# Substitutions in a minibinder against cyanobacterial ferredoxin

Target, ferredoxin from Cyanobacteriota: MPPSPDDLRSVADPRPTTLATESTHWVHVCQGKSCRKLGAAQVLAAFQAQPHCPVPIVPGSCLGQCGNGPMVVVLPEKTWYCRVSPAEVPAIVDRHLHQGQPIPAMLYPKFHPPCPH

Starting binder: SPSREELRRALEAIERAFREARRRRDREAMRRAIRHLVVRMIFISEEKYREGGRIYARAMKSESVDEIERLFRRIARLFREALQ

In silico complex, binder last:
Amino acid sequence: MPPSPDDLRSVADPRPTTLATESTHWVHVCQGKSCRKLGAAQVLAAFQAQPHCPVPIVPGSCLGQCGNGPMVVVLPEKTWYCRVSPAEVPAIVDRHLHQGQPIPAMLYPKFHPPCPH
Amino acid sequence: SPSREELRRALEAIERAFREARRRRDREAMRRAIRHLVVRMIFISEEKYREGGRIYARAMKSESVDEIERLFRRIARLFREALQ
Repeated sequence: MPPSPDDLRSVADPRPTTLATESTHWVHVCQGKSCRKLGAAQVLAAFQAQPHCPVPIVPGSCLGQCGNGPMVVVLPEKTWYCRVSPAEVPAIVDRHLHQGQPIPAMLYPKFHPPCPH
Repeated sequence: SPSREELRRALEAIERAFREARRRRDREAMRRAIRHLVVRMIFISEEKYREGGRIYARAMKSESVDEIERLFRRIARLFREALQ
């Protein structure tokens, strides 16, 4: 039974309530075994290396979708990115995290199907 | 933000990956190459990024290796033009 986008409510580490309190958003970067085999450690490092990242970057456990990893989820709106490479991380930070604009080409189609128009 | 030189190196690497995918007739790898160019266009030109996104959407709908290759050639041209 595939996990839904709402499965993130079961993540053990709740959304940050820490010192950078102006941000209501955070990023889950999957570090499960399957995602690590696909390069998730380098994806996490790429997020951590971004100057001026406006939201907390939270490494997390497997979300059941790692066959399509590395998986990155922007919360609380539950925007799922799949097959993320380290080279794509600056685009997520700049466009989505700073400007509020998801990157449609990177969306996980299973949870973000294209509009049928 | 990636430098112009980094973007040129990325284009060359993506073109190599595309040629290998084309040789195998691997449509998913061909579409992934298009995605990699589109995402990097964010740092170059908003207009070309939007056009690249339309090209990628068409590549996602196509099962034709020849059509996906034509679409890749179009987006690679846009990328080179944006770097000039």

All structures here are computer models, and all effects on binding are predicted from them rather than measured.

## Mutant 1

With the starting binder as the template, does Ile42→Met/Phe43→His reduce predicted affinity?

Result: Yes, sharply, so the template stays. In binder helix 2, Ile42 rests against target Arg95 and Ile103, and Phe43 against target Pro90 and Ala91. The mutant cannot be placed reliably. Polar histidine may suit that nonpolar patch poorly, though flexible methionine could also contribute.

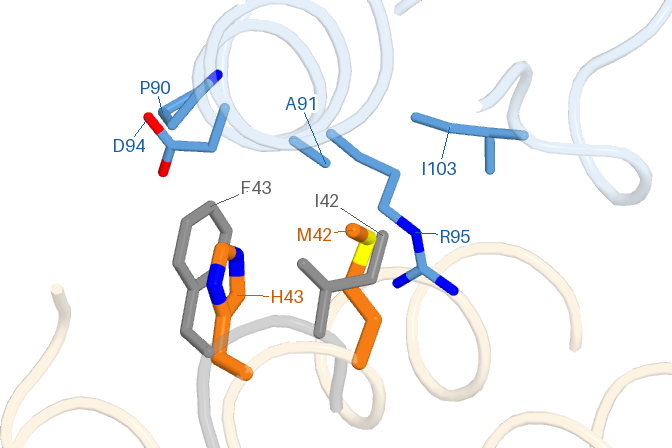
Ile42→Met/Phe43→His near target Pro90, Ala91, Arg95 and Ile103, with old side chains gray, new ones orange and target residues blue. These views use one predicted model apiece and draw its polar contacts as dashes; the discussion ignores those that don't recur across predictions.

## Mutant 2

Claim: Ile44→Leu/Asp66→Glu is predicted to bind better than the template. Agree or disagree?

Result: Agree, and it becomes the template. Neither position, in helices 2 and 4 respectively, touches the target consistently before or after, while binder Arg35 loses its contact with target Ala105. The contacts do not explain the gain.

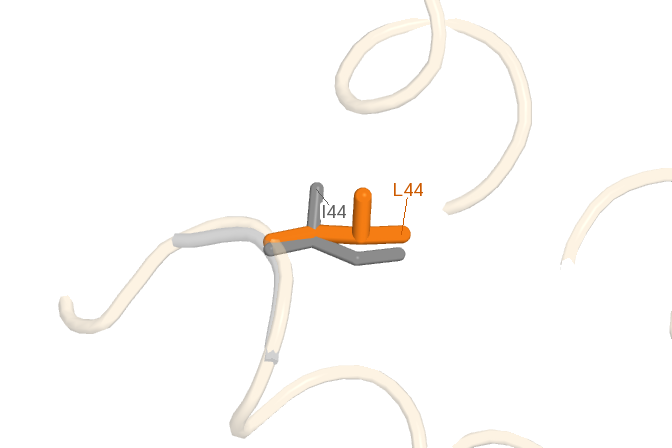
Ile44→Leu, with no target residue close enough to draw.

## Mutant 3

Comment on whether Gly52→Ala/Lys61→Arg favours or disfavours predicted binding.

Result: It disfavours binding in the model and is dropped. Both helix 3 positions lack steady target contacts, old or new. Alanine usually stabilises helices and arginine keeps the charge, so the loss has no obvious cause.

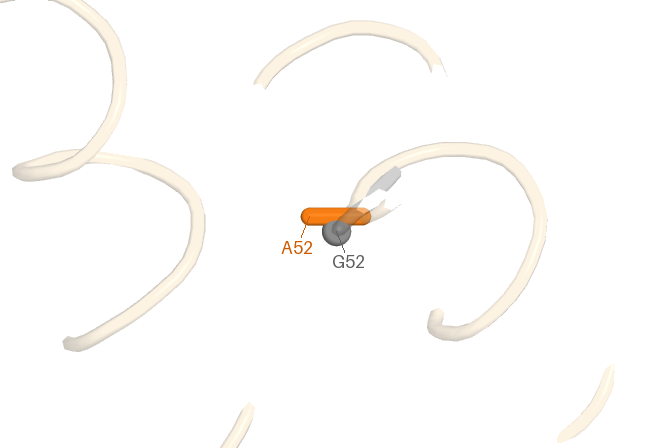
Gly52→Ala, with no target residue in drawing range.

## Mutant 4

Is it true that Ala29→Lys/Ile75→Val would leave predicted binding unaffected?

Result: No, predicted binding rises, making this the new template. Neither site, in helices 2 and 4, engages the target steadily, but binder Arg32 now lies against target Arg83. That indirect change may help, although neither substitution can be credited alone.

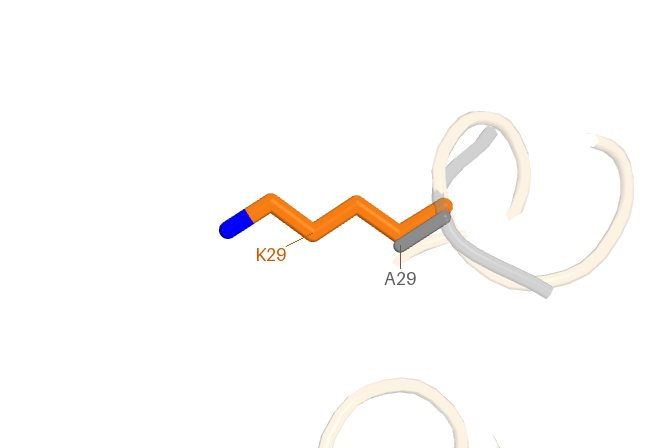
Ala29→Lys, with no target residue near enough to show.

## Mutant 5

Explain what Gly52→Ala/Lys61→Arg does to predicted binding on this new template.

Result: It severely impairs predicted binding and is dropped again. Neither position gains or loses a steady target contact. The repeat suggests that the pair is unfavourable, without revealing why.

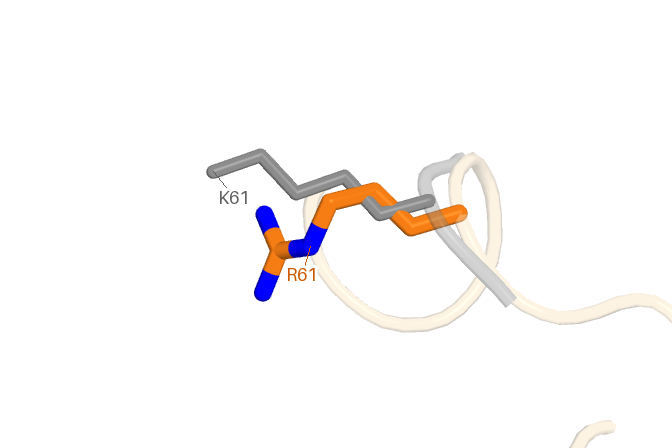
Lys61→Arg, with no target residue in drawing range.

## Mutant 6

Does His36→Met/Glu46→Gln reduce the binder's predicted affinity?

Result: Yes, it does, and the template stands. Binder His36 hydrogen-bonds to target Glu88, whereas methionine merely leans against it. In helix 3, binder Glu46 forms a salt bridge with target Arg95, which glutamine replaces with a hydrogen bond.

Meanwhile, binder Arg32 trades a close like-charge encounter with target Arg83 for a hydrogen bond to its backbone. Giving up the two original polar pairings probably outweighs that relief.

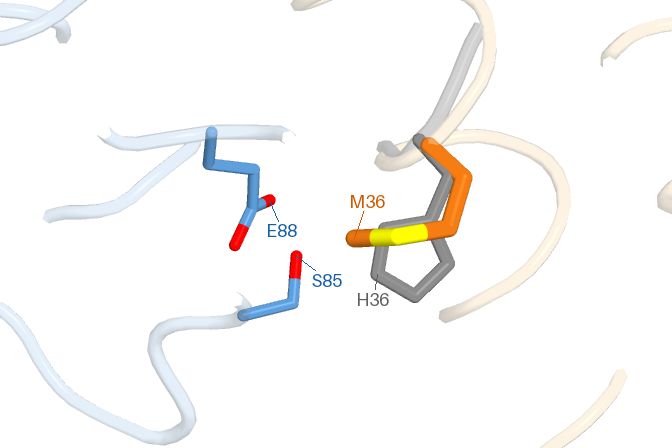
His36→Met beside target Ser85 and Glu88.

## Mutant 7

Claim: Val39→Leu/Ile42→Phe is a better predicted binder than the template. Agree or disagree?

Result: Disagree; it is predicted to bind far worse and is discarded. Binder Val39 nestles against target Glu88 and Met106, and binder Ile42 against target Arg95 and Ile103. Both replacements are hydrophobic but larger, and no dependable complex emerges, perhaps because the centre of the interface has little spare room.

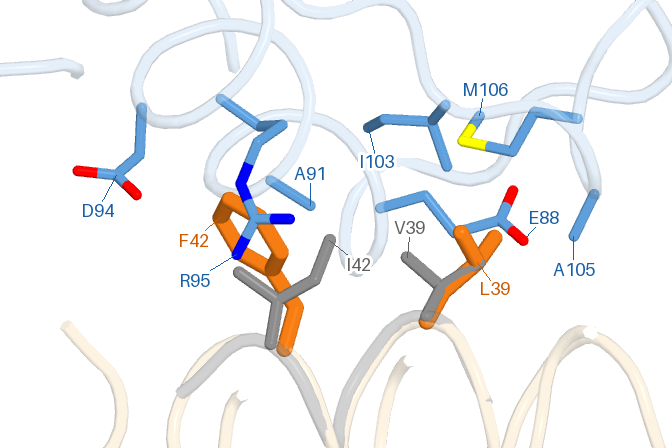
Val39→Leu/Ile42→Phe laid onto the template's pose, near target Glu88, Arg95, Ile103 and Met106.

## Mutant 8

Comment on whether Arg32→Glu/Tyr49→Phe favours or disfavours modelled binding.

Result: It strongly disfavours modelled binding and is not kept. Binder Arg32 sits against the similarly charged target Arg83, so glutamate might seem attractive, yet the mutant finds no convincing placement. Binder Tyr49, in helix 3, lies against target Arg95. Its hydroxyl may matter, or the charge reversal may cost more than it returns.

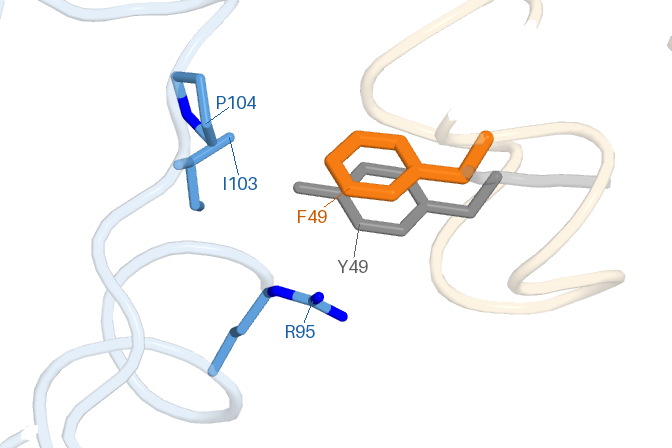
Tyr49→Phe near target Arg95, Ile103 and Pro104.

## Mutant 9

Is it true that Arg35→Leu/His36→Asp would leave predicted binding unaffected?

Result: No, predicted binding drops steeply, and the template is retained. Binder Arg35 hydrogen-bonds to the backbone of target Cys82 and Arg83, forms a salt bridge with Glu88 and touches Met106. Leucine cannot supply those polar bonds, and aspartate at binder position 36 would probably repel target Glu88. The mutant's actual placement is uncertain.

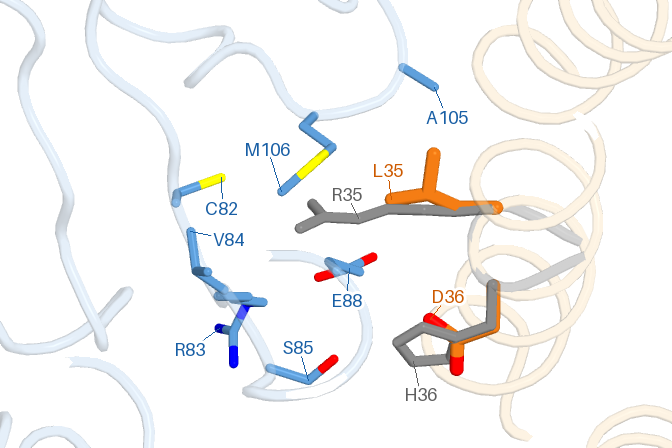
Arg35→Leu/His36→Asp laid onto the template's pose, near target Cys82, Arg83, Glu88 and Met106.

## Mutant 10

Explain what Glu46→Tyr/Tyr56→Arg does to computed binding.

Result: It greatly impairs computed binding and is set aside. Tyrosine cannot reproduce binder Glu46's salt bridge to target Arg95, and arginine puts a charge where binder Tyr56, also in helix 3, covers nonpolar target Ala105. Either could explain why no reliable complex is found.

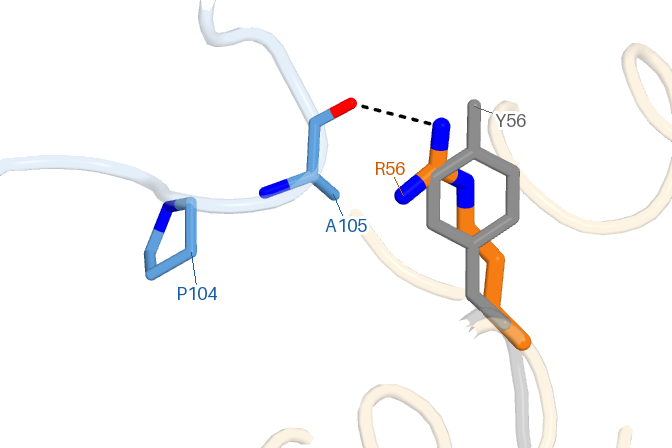
Tyr56→Arg beside target Pro104 and Ala105.

## Mutant 11

Does His36→Arg/Tyr56→Phe reduce predicted affinity for the target?

Result: Yes, by a wide margin, so the template stays. Arginine could in principle pair with target Glu88, and phenylalanine keeps a ring for target Ala105, but the mutant's position is poorly defined. Arginine may be too long to stand in for histidine, or the tyrosine hydroxyl may count.

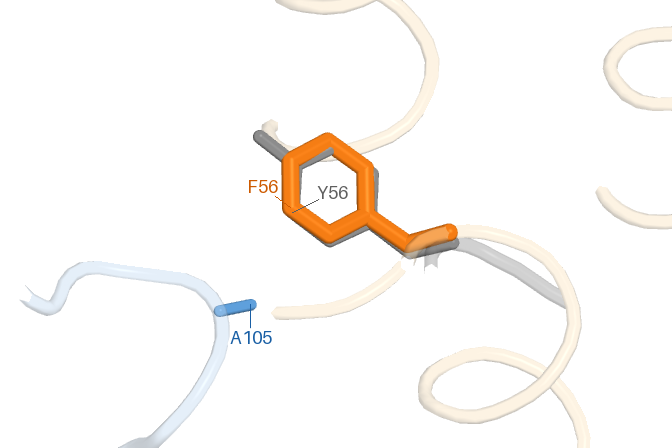
Tyr56→Phe beside target Ala105.

## Mutant 12

Claim: Glu28→Asp/Gly52→Ala is expected to bind better than the template. Agree or disagree?

Result: Agree, and it takes over as the template. Neither position holds a steady target contact in either design, leaving the gain unexplained. Gly52→Ala also appears in mutants 3 and 5, so Lys61→Arg may cause those losses, or Glu28→Asp in helix 2 may compensate here.

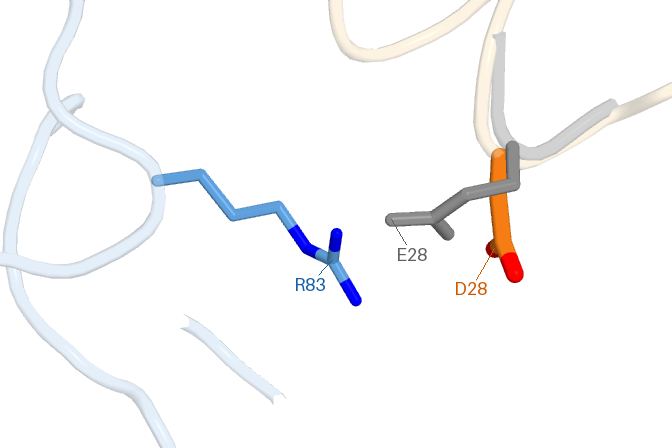
Glu28→Asp with target Arg83.

## Mutant 13

Comment on whether His36→Glu/Val39→Ile favours or disfavours predicted binding.

Result: It heavily disfavours predicted binding and is dropped. With no trustworthy complex, the cause must be inferred. Glutamate probably repels target Glu88, histidine's former partner, while isoleucine's extra carbon may crowd target Glu88 and Met106.

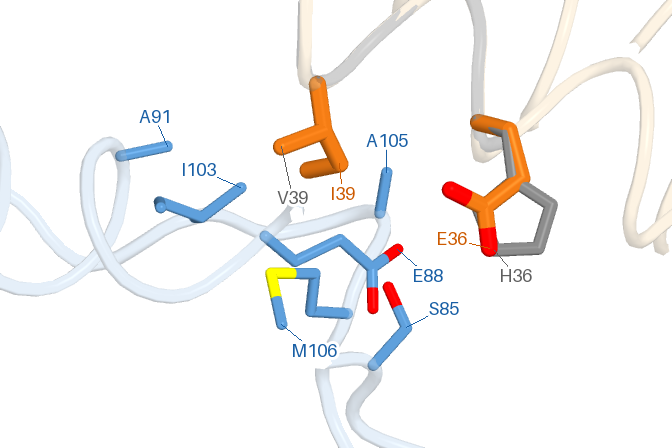
His36→Glu/Val39→Ile laid onto the template's pose, near target Ser85, Glu88 and Met106.

## Mutant 14

Is it true that Arg35→Lys/Tyr49→Phe would leave modelled binding unaffected?

Result: No, modelled binding falls sharply, and the template stands. Lysine keeps the charge but probably cannot reach target Glu88 and the Cys82 and Arg83 backbone together, as arginine's broad tip does. However, Tyr49→Phe, beside target Arg95, is shared with mutant 8, and neither mutant settles reliably, so the missing hydroxyl is also suspect.

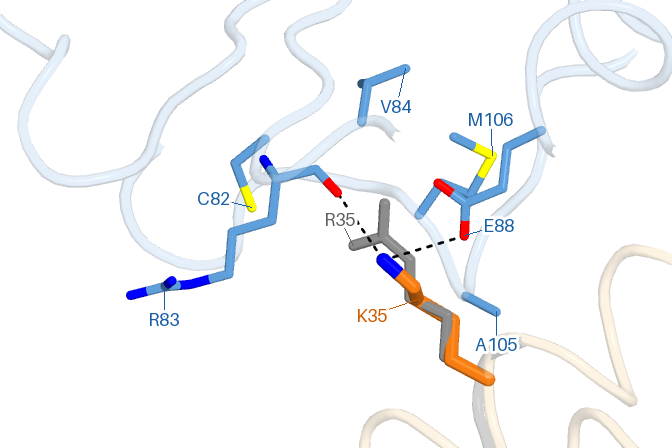
Arg35→Lys near target Cys82, Arg83, Glu88 and Met106.

## Mutant 15

Explain what Val39→Asn/Tyr56→Trp does to predicted binding.

Result: It badly impairs predicted binding and is discarded. Asparagine brings a polar amide where valine meets target Glu88 and Met106, and tryptophan may be too bulky beside target Ala105. The modelled complex is too uncertain to show new contacts.

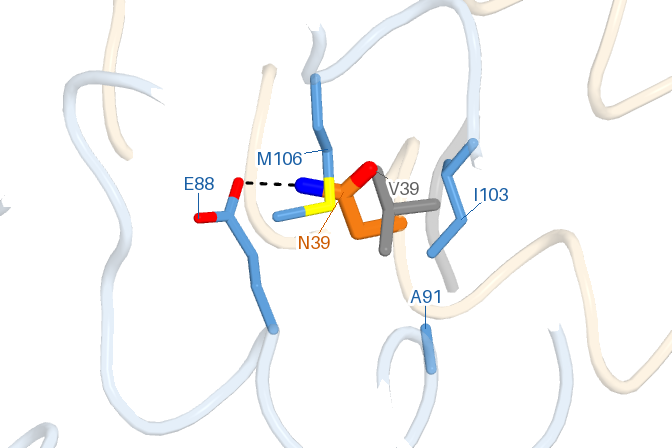
Val39→Asn among target Glu88, Ala91, Ile103 and Met106.

## Mutant 16

Does Phe43→Leu/Tyr56→Val reduce the binder's computed affinity?

Result: Yes, greatly, leaving the template unchanged. Two aromatic rings give way to smaller aliphatic groups, and no clear binding arrangement remains. Hydrophobicity alone may not be enough to cover target Pro90 and Ala91 at one site and Ala105 at the other.

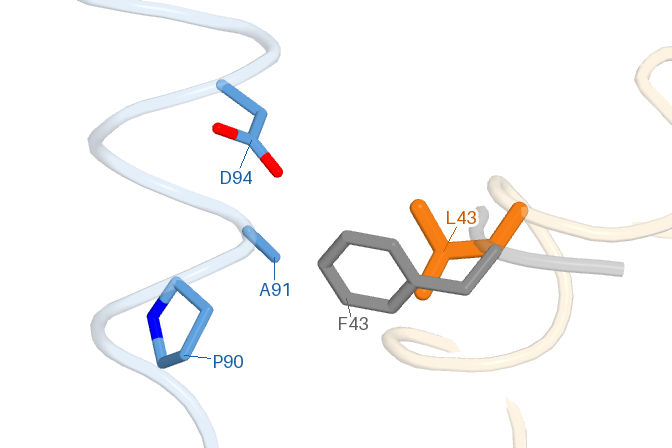
Phe43→Leu near target Pro90, Ala91 and Asp94.

## What this target wants from a binder

The best design overall is mutant 12: SPSREELRRALEAIERAFREARRRRDRDKMRRAIRHLVVRMIFLSEEKYREAGRIYARAMKSESVEEIERLFRRVARLFREALQ

It carries Glu28→Asp/Ala29→Lys/Ile44→Leu/Gly52→Ala/Asp66→Glu/Ile75→Val and is predicted to bind far better than the start, with a confidently modelled interface. None of these residues contacts the target steadily, so they may act through the binder's own structure.

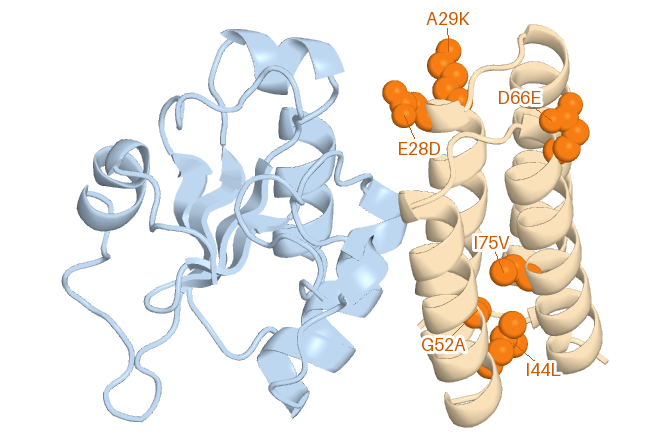
The final complex, with the target pale blue, the binder pale orange and side chains that differ from the start as orange spheres.

The predictions favour keeping the original contact face of helices 2 and 3, although paired substitutions leave each residue's importance uncertain. On the polar side, they favour binder Arg35 for target Glu88 and the Cys82 and Arg83 backbone, binder His36 as a hydrogen-bond partner for target Glu88, and acidic binder Glu46 opposite target Arg95.

For packing, they favour the binder's compact Val39 against target Glu88 and Met106, and its branched Ile42 against target Arg95 and Ile103. The binder's aromatic Phe43 suits target Pro90 and Ala91, while its Tyr49 and Tyr56 suit target Arg95 and Ala105 respectively.

The predictions argue against acids at binder position 36, extra bulk at 39 and 42, and removing either salt bridge. Even conservative pairs on this face fare poorly, and every predicted gain comes from positions outside the steady contacts.